Q: An arginine sits midway along a helix of our target, a protein-tyrosine-phosphatase from Peronosporaceae, facing a nanobody binder.

The target sequence is: MSFMPHVNDLVSRGVRAVVNMCDEYAGPEKQYKRQHIQQLRLPTVDHAEPSLSALEAAVSFIRAQKQRGVRTYVHCKAGSGRSAAVALCWLVAHRGMTPQEAQTYLNEKRQVRPSLYLQPNVRAFCNKISGE

The starting nanobody is: QVQLVESGGGLVQAGGSLRLSCAASGFTFNVLLFYWYRQAPGKEREWVAAIGTLPDYTEYADSVKGRFTISRDNAKNTVYLQMNSLKPEDTAVYYCYVAYLRDYWGQGTQVTVSA

The predicted pose of the binder on its target:
Amino acid sequence: MSFMPHVNDLVSRGVRAVVNMCDEYAGPEKQYKRQHIQQLRLPTVDHAEPSLSALEAAVSFIRAQKQRGVRTYVHCKAGSGRSAAVALCWLVAHRGMTPQEAQTYLNEKRQVRPSLYLQPNVRAFCNKISGE
Amino acid sequence: QVQLVESGGGLVQAGGSLRLSCAASGFTFNVLLFYWYRQAPGKEREWVAAIGTLPDYTEYADSVKGRFTISRDNAKNTVYLQMNSLKPEDTAVYYCYVAYLRDYWGQGTQVTVSA
Repeated sequence: MSFMPHVNDLVSRGVRAVVNMCDEYAGPEKQYKRQHIQQLRLPTVDHAEPSLSALEAAVSFIRAQKQRGVRTYVHCKAGSGRSAAVALCWLVAHRGMTPQEAQTYLNEKRQVRPSLYLQPNVRAFCNKISGE
Repeated sequence: QVQLVESGGGLVQAGGSLRLSCAASGFTFNVLLFYWYRQAPGKEREWVAAIGTLPDYTEYADSVKGRFTISRDNAKNTVYLQMNSLKPEDTAVYYCYVAYLRDYWGQGTQVTVSA
């Protein structure tokens, strides 16, 4: 989960699914179609947190692709905000981490915003997991 | 409780058609994507088709492209799989699938295609 990808890099990594969090960039849709890469667009304004519905859609999509054996790439522009919020929600939902553990894990792996777990929609998502 | 209930399976001759339905209920979250899977005797469960919230998002396994059509009625919260030009190798139990916090599977419906 990261910044804007190059299609050739995705293909070489065996990626066949993409979650694009950018409002500002539609992705190379024709190249994706030629390479049989499925793109889910969840436009979020740069520097804004993703909506709860976008977090849910992203996590649902990633889980469904994993069930198919399909590798998914999640990106925004810089990889530190919007896509990192999705990554945090994924870690909580599917790796059994607390939000704080997921935040620490992400900070150790790459440059991400330090307080993703405190974003209102991230908190709402994580609270739903506790009720599930 | 979350429930996915498949129906419409049965016995059909090769070249025939069937329409499967998946009725979804009990979800407390926005279901973005529905999937059809199938499992033939002695084989692993395999993905067949996917449909998103908007009808223009559909995806099919290569083995069924051009023969199967997935569709969705959001008002009834129901997903359909129209299966045409059926072949014996389409014989399987067909499952409806949704993912979110966990995997949600229906009980399956048997499709048998005879020569």

How do they meet?

A: Every structure here is a model, and every binding outcome is a prediction from those models, not a measurement. That arginine, target Arg63, forms a salt bridge with binder Asp103 in CDR3. The same target helix, from Glu56 to Arg68, also meets CDR1, CDR2 and several framework residues, while binder Tyr100 and Leu101 reach the target's C-terminal helix. Numbering is sequential along each chain.

Q: So if I introduce Tyr35→His in the binder, does predicted binding go down?

A: No, it holds about steady. Both rings rest against target Ala64 from this CDR1 position. Binder Val31 gains contact with target Ser53, while binder Thr28 loses its hydrogen bond to target Glu132 and binder Leu32 leaves target Ala57. The starting design remains the current lead.

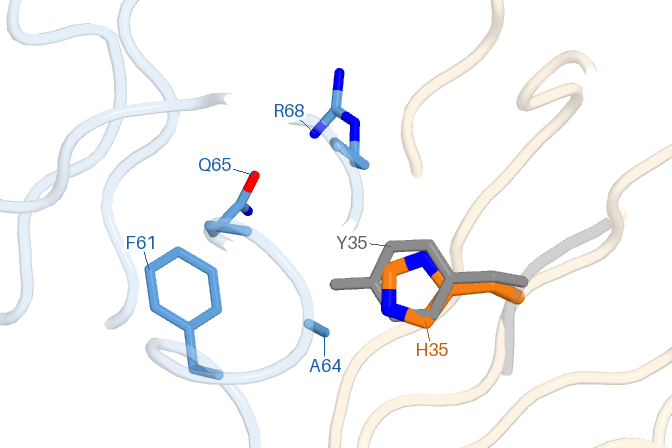
Tyr35→His, with the old side chain in gray, the new one in orange, and target Phe61, Ala64, Gln65 and Arg68 in blue. In every panel, a dashed line is a polar contact in that particular model; the discussion ignores those that don't recur across predictions.

Q: Is Leu101→Glu tolerated without loss of affinity?

A: No, predicted affinity falls sharply. This CDR3 leucine lies against target Ile129 and Glu132, and the mutant has no reliable placement. A carboxylate is probably unwelcome between a hydrophobic side chain and another negative charge.

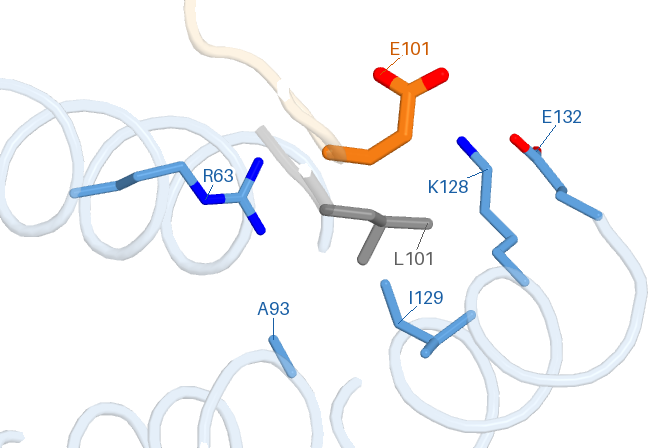
Leu101→Glu beside target Lys128, Ile129 and Glu132.

Q: Does Leu33→Phe reduce the binder's affinity for the target?

A: No, it leaves predicted affinity about as it is. The CDR1 leucine touches target Phe61, and the larger ring also reaches target Leu40. Binder Thr28 and Leu32 again lose their contacts, which may offset that gain. The mutation is not kept.

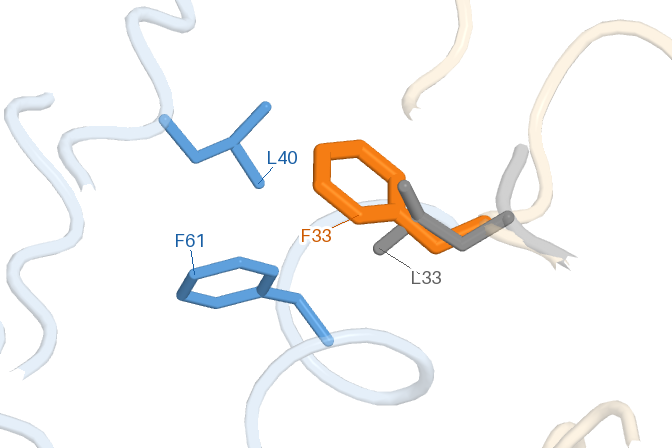
Leu33→Phe with target Leu40 and Phe61.

Q: If I introduce Tyr97→Gly/Arg102→Phe, does binding go down?

A: Yes, predicted binding drops steeply, with no convincing bound arrangement. In CDR3, Tyr97 covers target Ala64 and Gln67, whereas Arg102 only grazes target Arg63. Glycine removes the ring and loosens the backbone, a plausible cause, but this design cannot separate the two mutations.

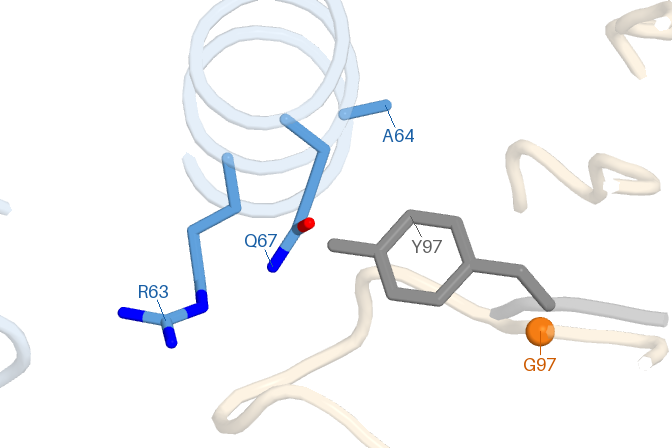
Tyr97→Gly near target Arg63, Ala64 and Gln67.

Q: Is Tyr57→Phe/Tyr100→Asp tolerated without loss of affinity?

A: No, much of the predicted affinity is lost, and the binder's position becomes uncertain. Binder Tyr57, in CDR2, only brushes target Gln38, Phe61 and Gln65. Binder Tyr100 nestles against target Glu56 and Phe125, hydrogen-bonds to that glutamate, and makes a backbone hydrogen bond with target His94. Aspartate would give up the ring and could repel the glutamate, though either mutation may contribute.

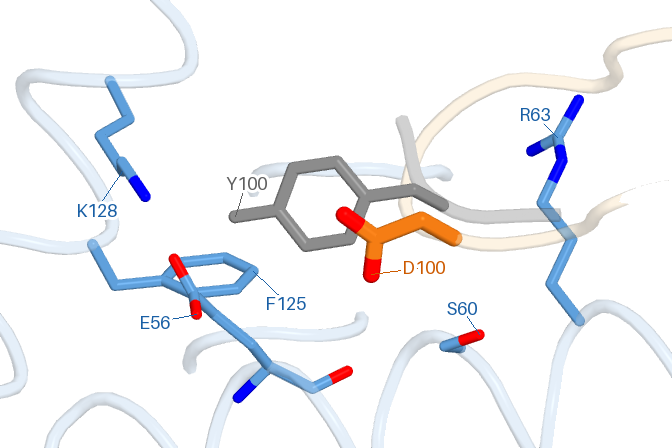
Tyr100→Asp, laid onto the earlier design's pose, with target Glu56, Ser60 and Phe125.

Q: Does Leu101→Met reduce affinity?

A: Yes, it reduces predicted affinity. Methionine keeps the contacts with target Ile129 and Glu132 and even adds a backbone hydrogen bond to target Arg63, so the contacts do not explain the decline.

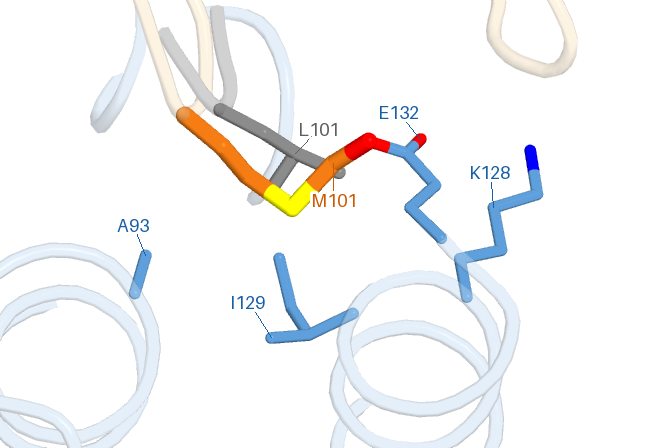
Leu101→Met among target Ala93, Lys128, Ile129 and Glu132.

Q: So if I introduce Tyr97→Met, does binding go down?

A: Yes, it is predicted to drop a long way. The tyrosine lies over target Ala64 and Gln67, and with methionine no dependable complex emerges. This suggests that a flexible hydrophobic chain cannot replace the flat, polar-tipped ring against the helix.

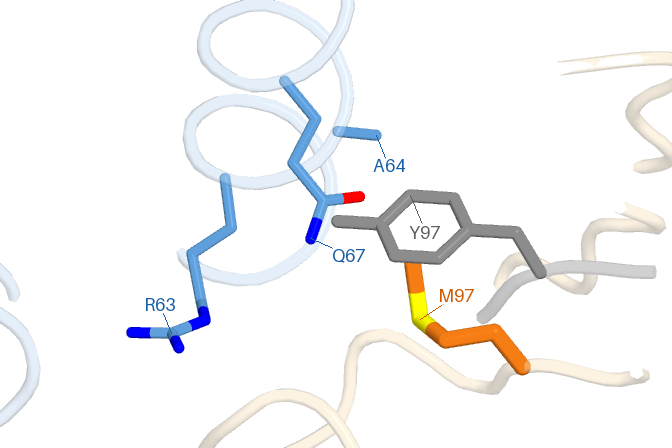
Tyr97→Met facing target Arg63, Ala64 and Gln67.

Q: Is Ala99→Tyr/Arg102→Gly tolerated without loss of affinity?

A: No, the computed loss is large, and the new contacts cannot be assigned. Binder Ala99 fits against target Arg63 and Ala64, with a backbone hydrogen bond to target Ser60. Tyrosine may be too bulky there, and glycine may slacken CDR3, but neither effect is isolated.

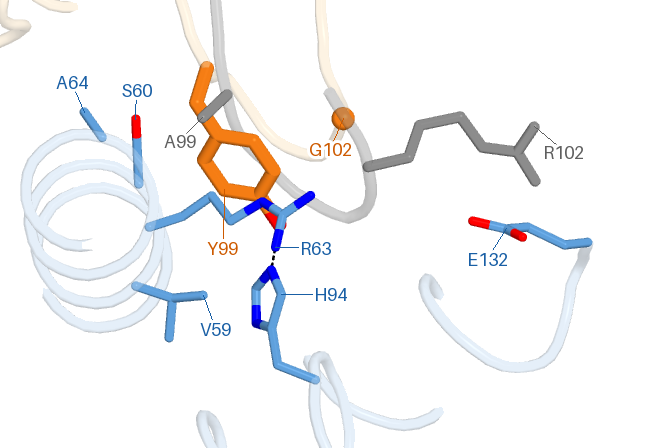
Ala99→Tyr/Arg102→Gly with target Ser60, Arg63, Ala64 and Glu132.

Q: Does Tyr57→His reduce the binder's affinity?

A: Yes, it greatly reduces predicted affinity and leaves no trustworthy pose. The tyrosine's faint contacts with target Gln38, Phe61 and Gln65 do not account for so large an effect.

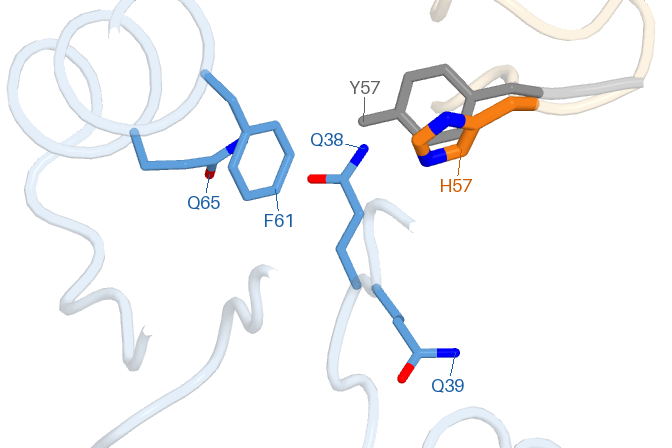
Tyr57→His near target Gln38, Gln39, Phe61 and Gln65.

Q: If I introduce Tyr57→Lys/Asp103→Ser, does binding go down?

A: Yes, modelled binding drops heavily, and the binder finds no clear seat. Lysine replaces a lightly touching ring with a positive charge, and serine cannot keep the salt bridge to target Arg63. Either could be responsible.

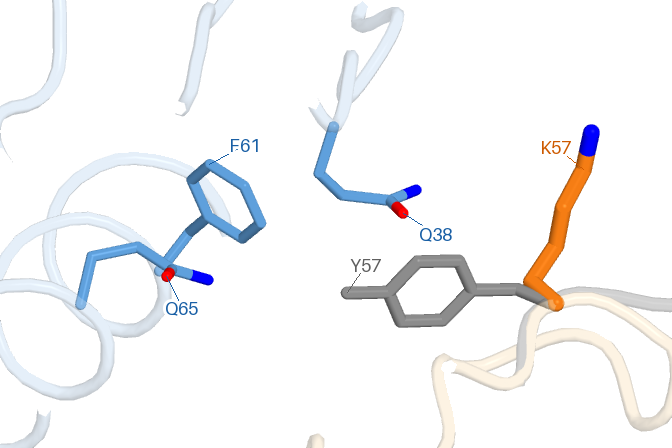
Tyr57→Lys, laid onto the earlier design's pose, with target Gln38, Phe61 and Gln65.

Q: Is Asp103→Leu tolerated without loss of affinity?

A: No, predicted affinity is far lower, with the docking unresolved. Leucine is close to aspartate in size but offers target Arg63 no countercharge, which suggests that the salt bridge matters. The starting design is still the current lead.

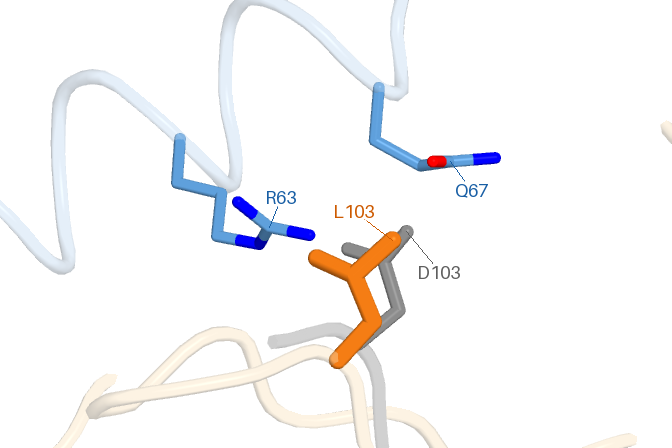
Asp103→Leu, laid onto the earlier design's pose, with target Arg63 and Gln67.

Q: Does Pro55→Asn reduce affinity for the target?

A: No, it raises predicted affinity, and this design becomes the current lead. Neither residue at this CDR2 position touches the target consistently. Elsewhere, binder Tyr100 gains a hydrogen bond to target Lys128, and binder Leu101 meets target Phe125. Binder Thr28 loses its bond to target Glu132, and the backbone bonds to target Ser60 and His94 also go. Removing proline's constraint may let the binder settle differently, but the contacts give no direct explanation.

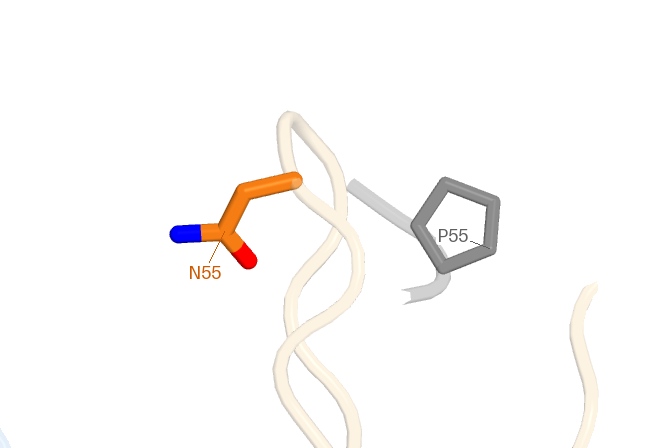
Pro55→Asn, with the old binder laid onto the new pose and no target residue near enough to draw.

Q: So if I add Tyr35→Met to that lead, does binding go down?

A: No, predicted binding goes up. Methionine keeps the contact with target Ala64 and also reaches target Arg68. Its flexible chain may follow the arginine's hydrocarbon stem better than a tyrosine or histidine ring does. The current lead now carries Tyr35→Met/Pro55→Asn.

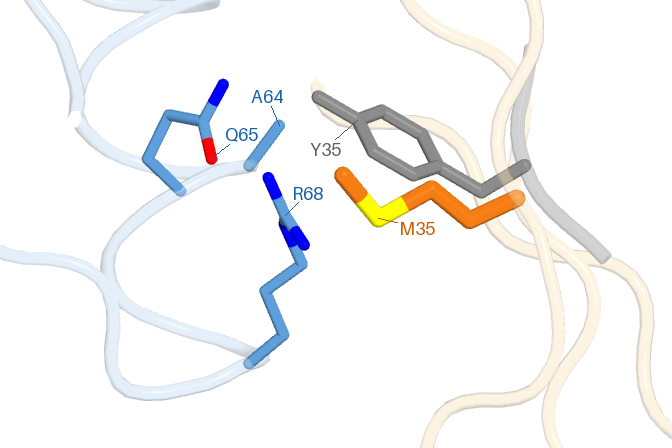
Tyr35→Met beside target Ala64, Gln65 and Arg68.

Q: Is Tyr57→Leu tolerated without loss of affinity?

A: No, predicted affinity is lost, so tyrosine stays. In the current lead its ring leans on target Gln38, whereas leucine makes a backbone hydrogen bond to that residue instead. The bond apparently does not make up for the broad ring.

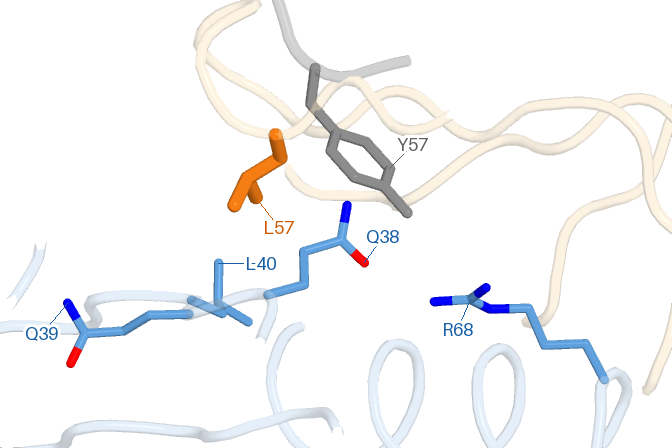
Tyr57→Leu with target Gln38, Gln39, Leu40 and Arg68.

Q: Does Gly52→Leu/Leu101→Val reduce the binder's affinity?

A: No, it raises predicted affinity greatly, and both mutations join the current lead. In CDR2, Gly52 makes no lasting contact, but leucine there reaches target Leu40 and Ala57, plausibly covering a hydrophobic patch. Binder Leu101 touches target Phe125, Lys128 and Ile129, of which valine keeps only the isoleucine. Binder Val31 gains contact with target Ser53 and Glu56, and binder Leu33 gains a backbone hydrogen bond to target Ser60, while binder Glu59 loses a salt bridge with target Arg16. The mutations arrive together, so neither can take sole credit.

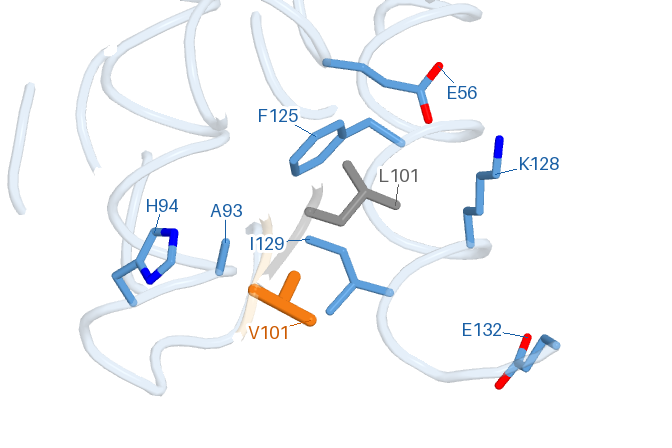
Leu101→Val among target Phe125, Lys128, Ile129 and Glu132.

Q: Which design comes out best overall?

A: The one carrying Tyr35→Met/Gly52→Leu/Pro55→Asn/Leu101→Val. It is predicted to bind far better than the start, with a confidently modelled interface that includes the backbone bonds from binder Ala99 and Tyr100 to target Ser60 and His94.

Its sequence is: QVQLVESGGGLVQAGGSLRLSCAASGFTFNVLLFMWYRQAPGKEREWVAAILTLNDYTEYADSVKGRFTISRDNAKNTVYLQMNSLKPEDTAVYYCYVAYVRDYWGQGTQVTVSA

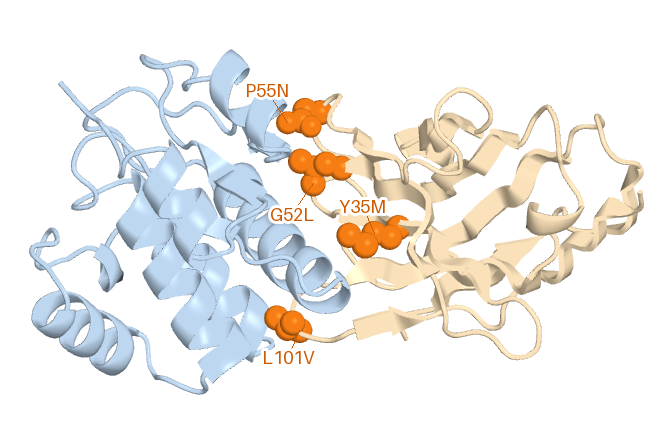
The final complex, with the target in pale blue, the binder in pale orange and the side chains that differ from the start as orange spheres.

Q: What does this target want from a binder?

A: Along the central helix, the predictions favor an acidic binder residue at 103 for target Arg63, tyrosine at 97 over target Ala64 and Gln67, and methionine at 35 reaching target Arg68. In CDR2 they favor asparagine over proline at 55, and tyrosine at 57, which ends up against target Gln39, Leu40 and Phe61.

With less certainty, since the evidence comes from paired mutations, they favor a small binder residue at 99, tyrosine at 100 against target Glu56 and Phe125, and leucine at 52 together with valine at 101 for the hydrophobic spots at target Leu40 and Ile129. They disfavor glutamate or methionine at binder position 101, removing the charge at 103, and giving up the tyrosine at 57 or 97.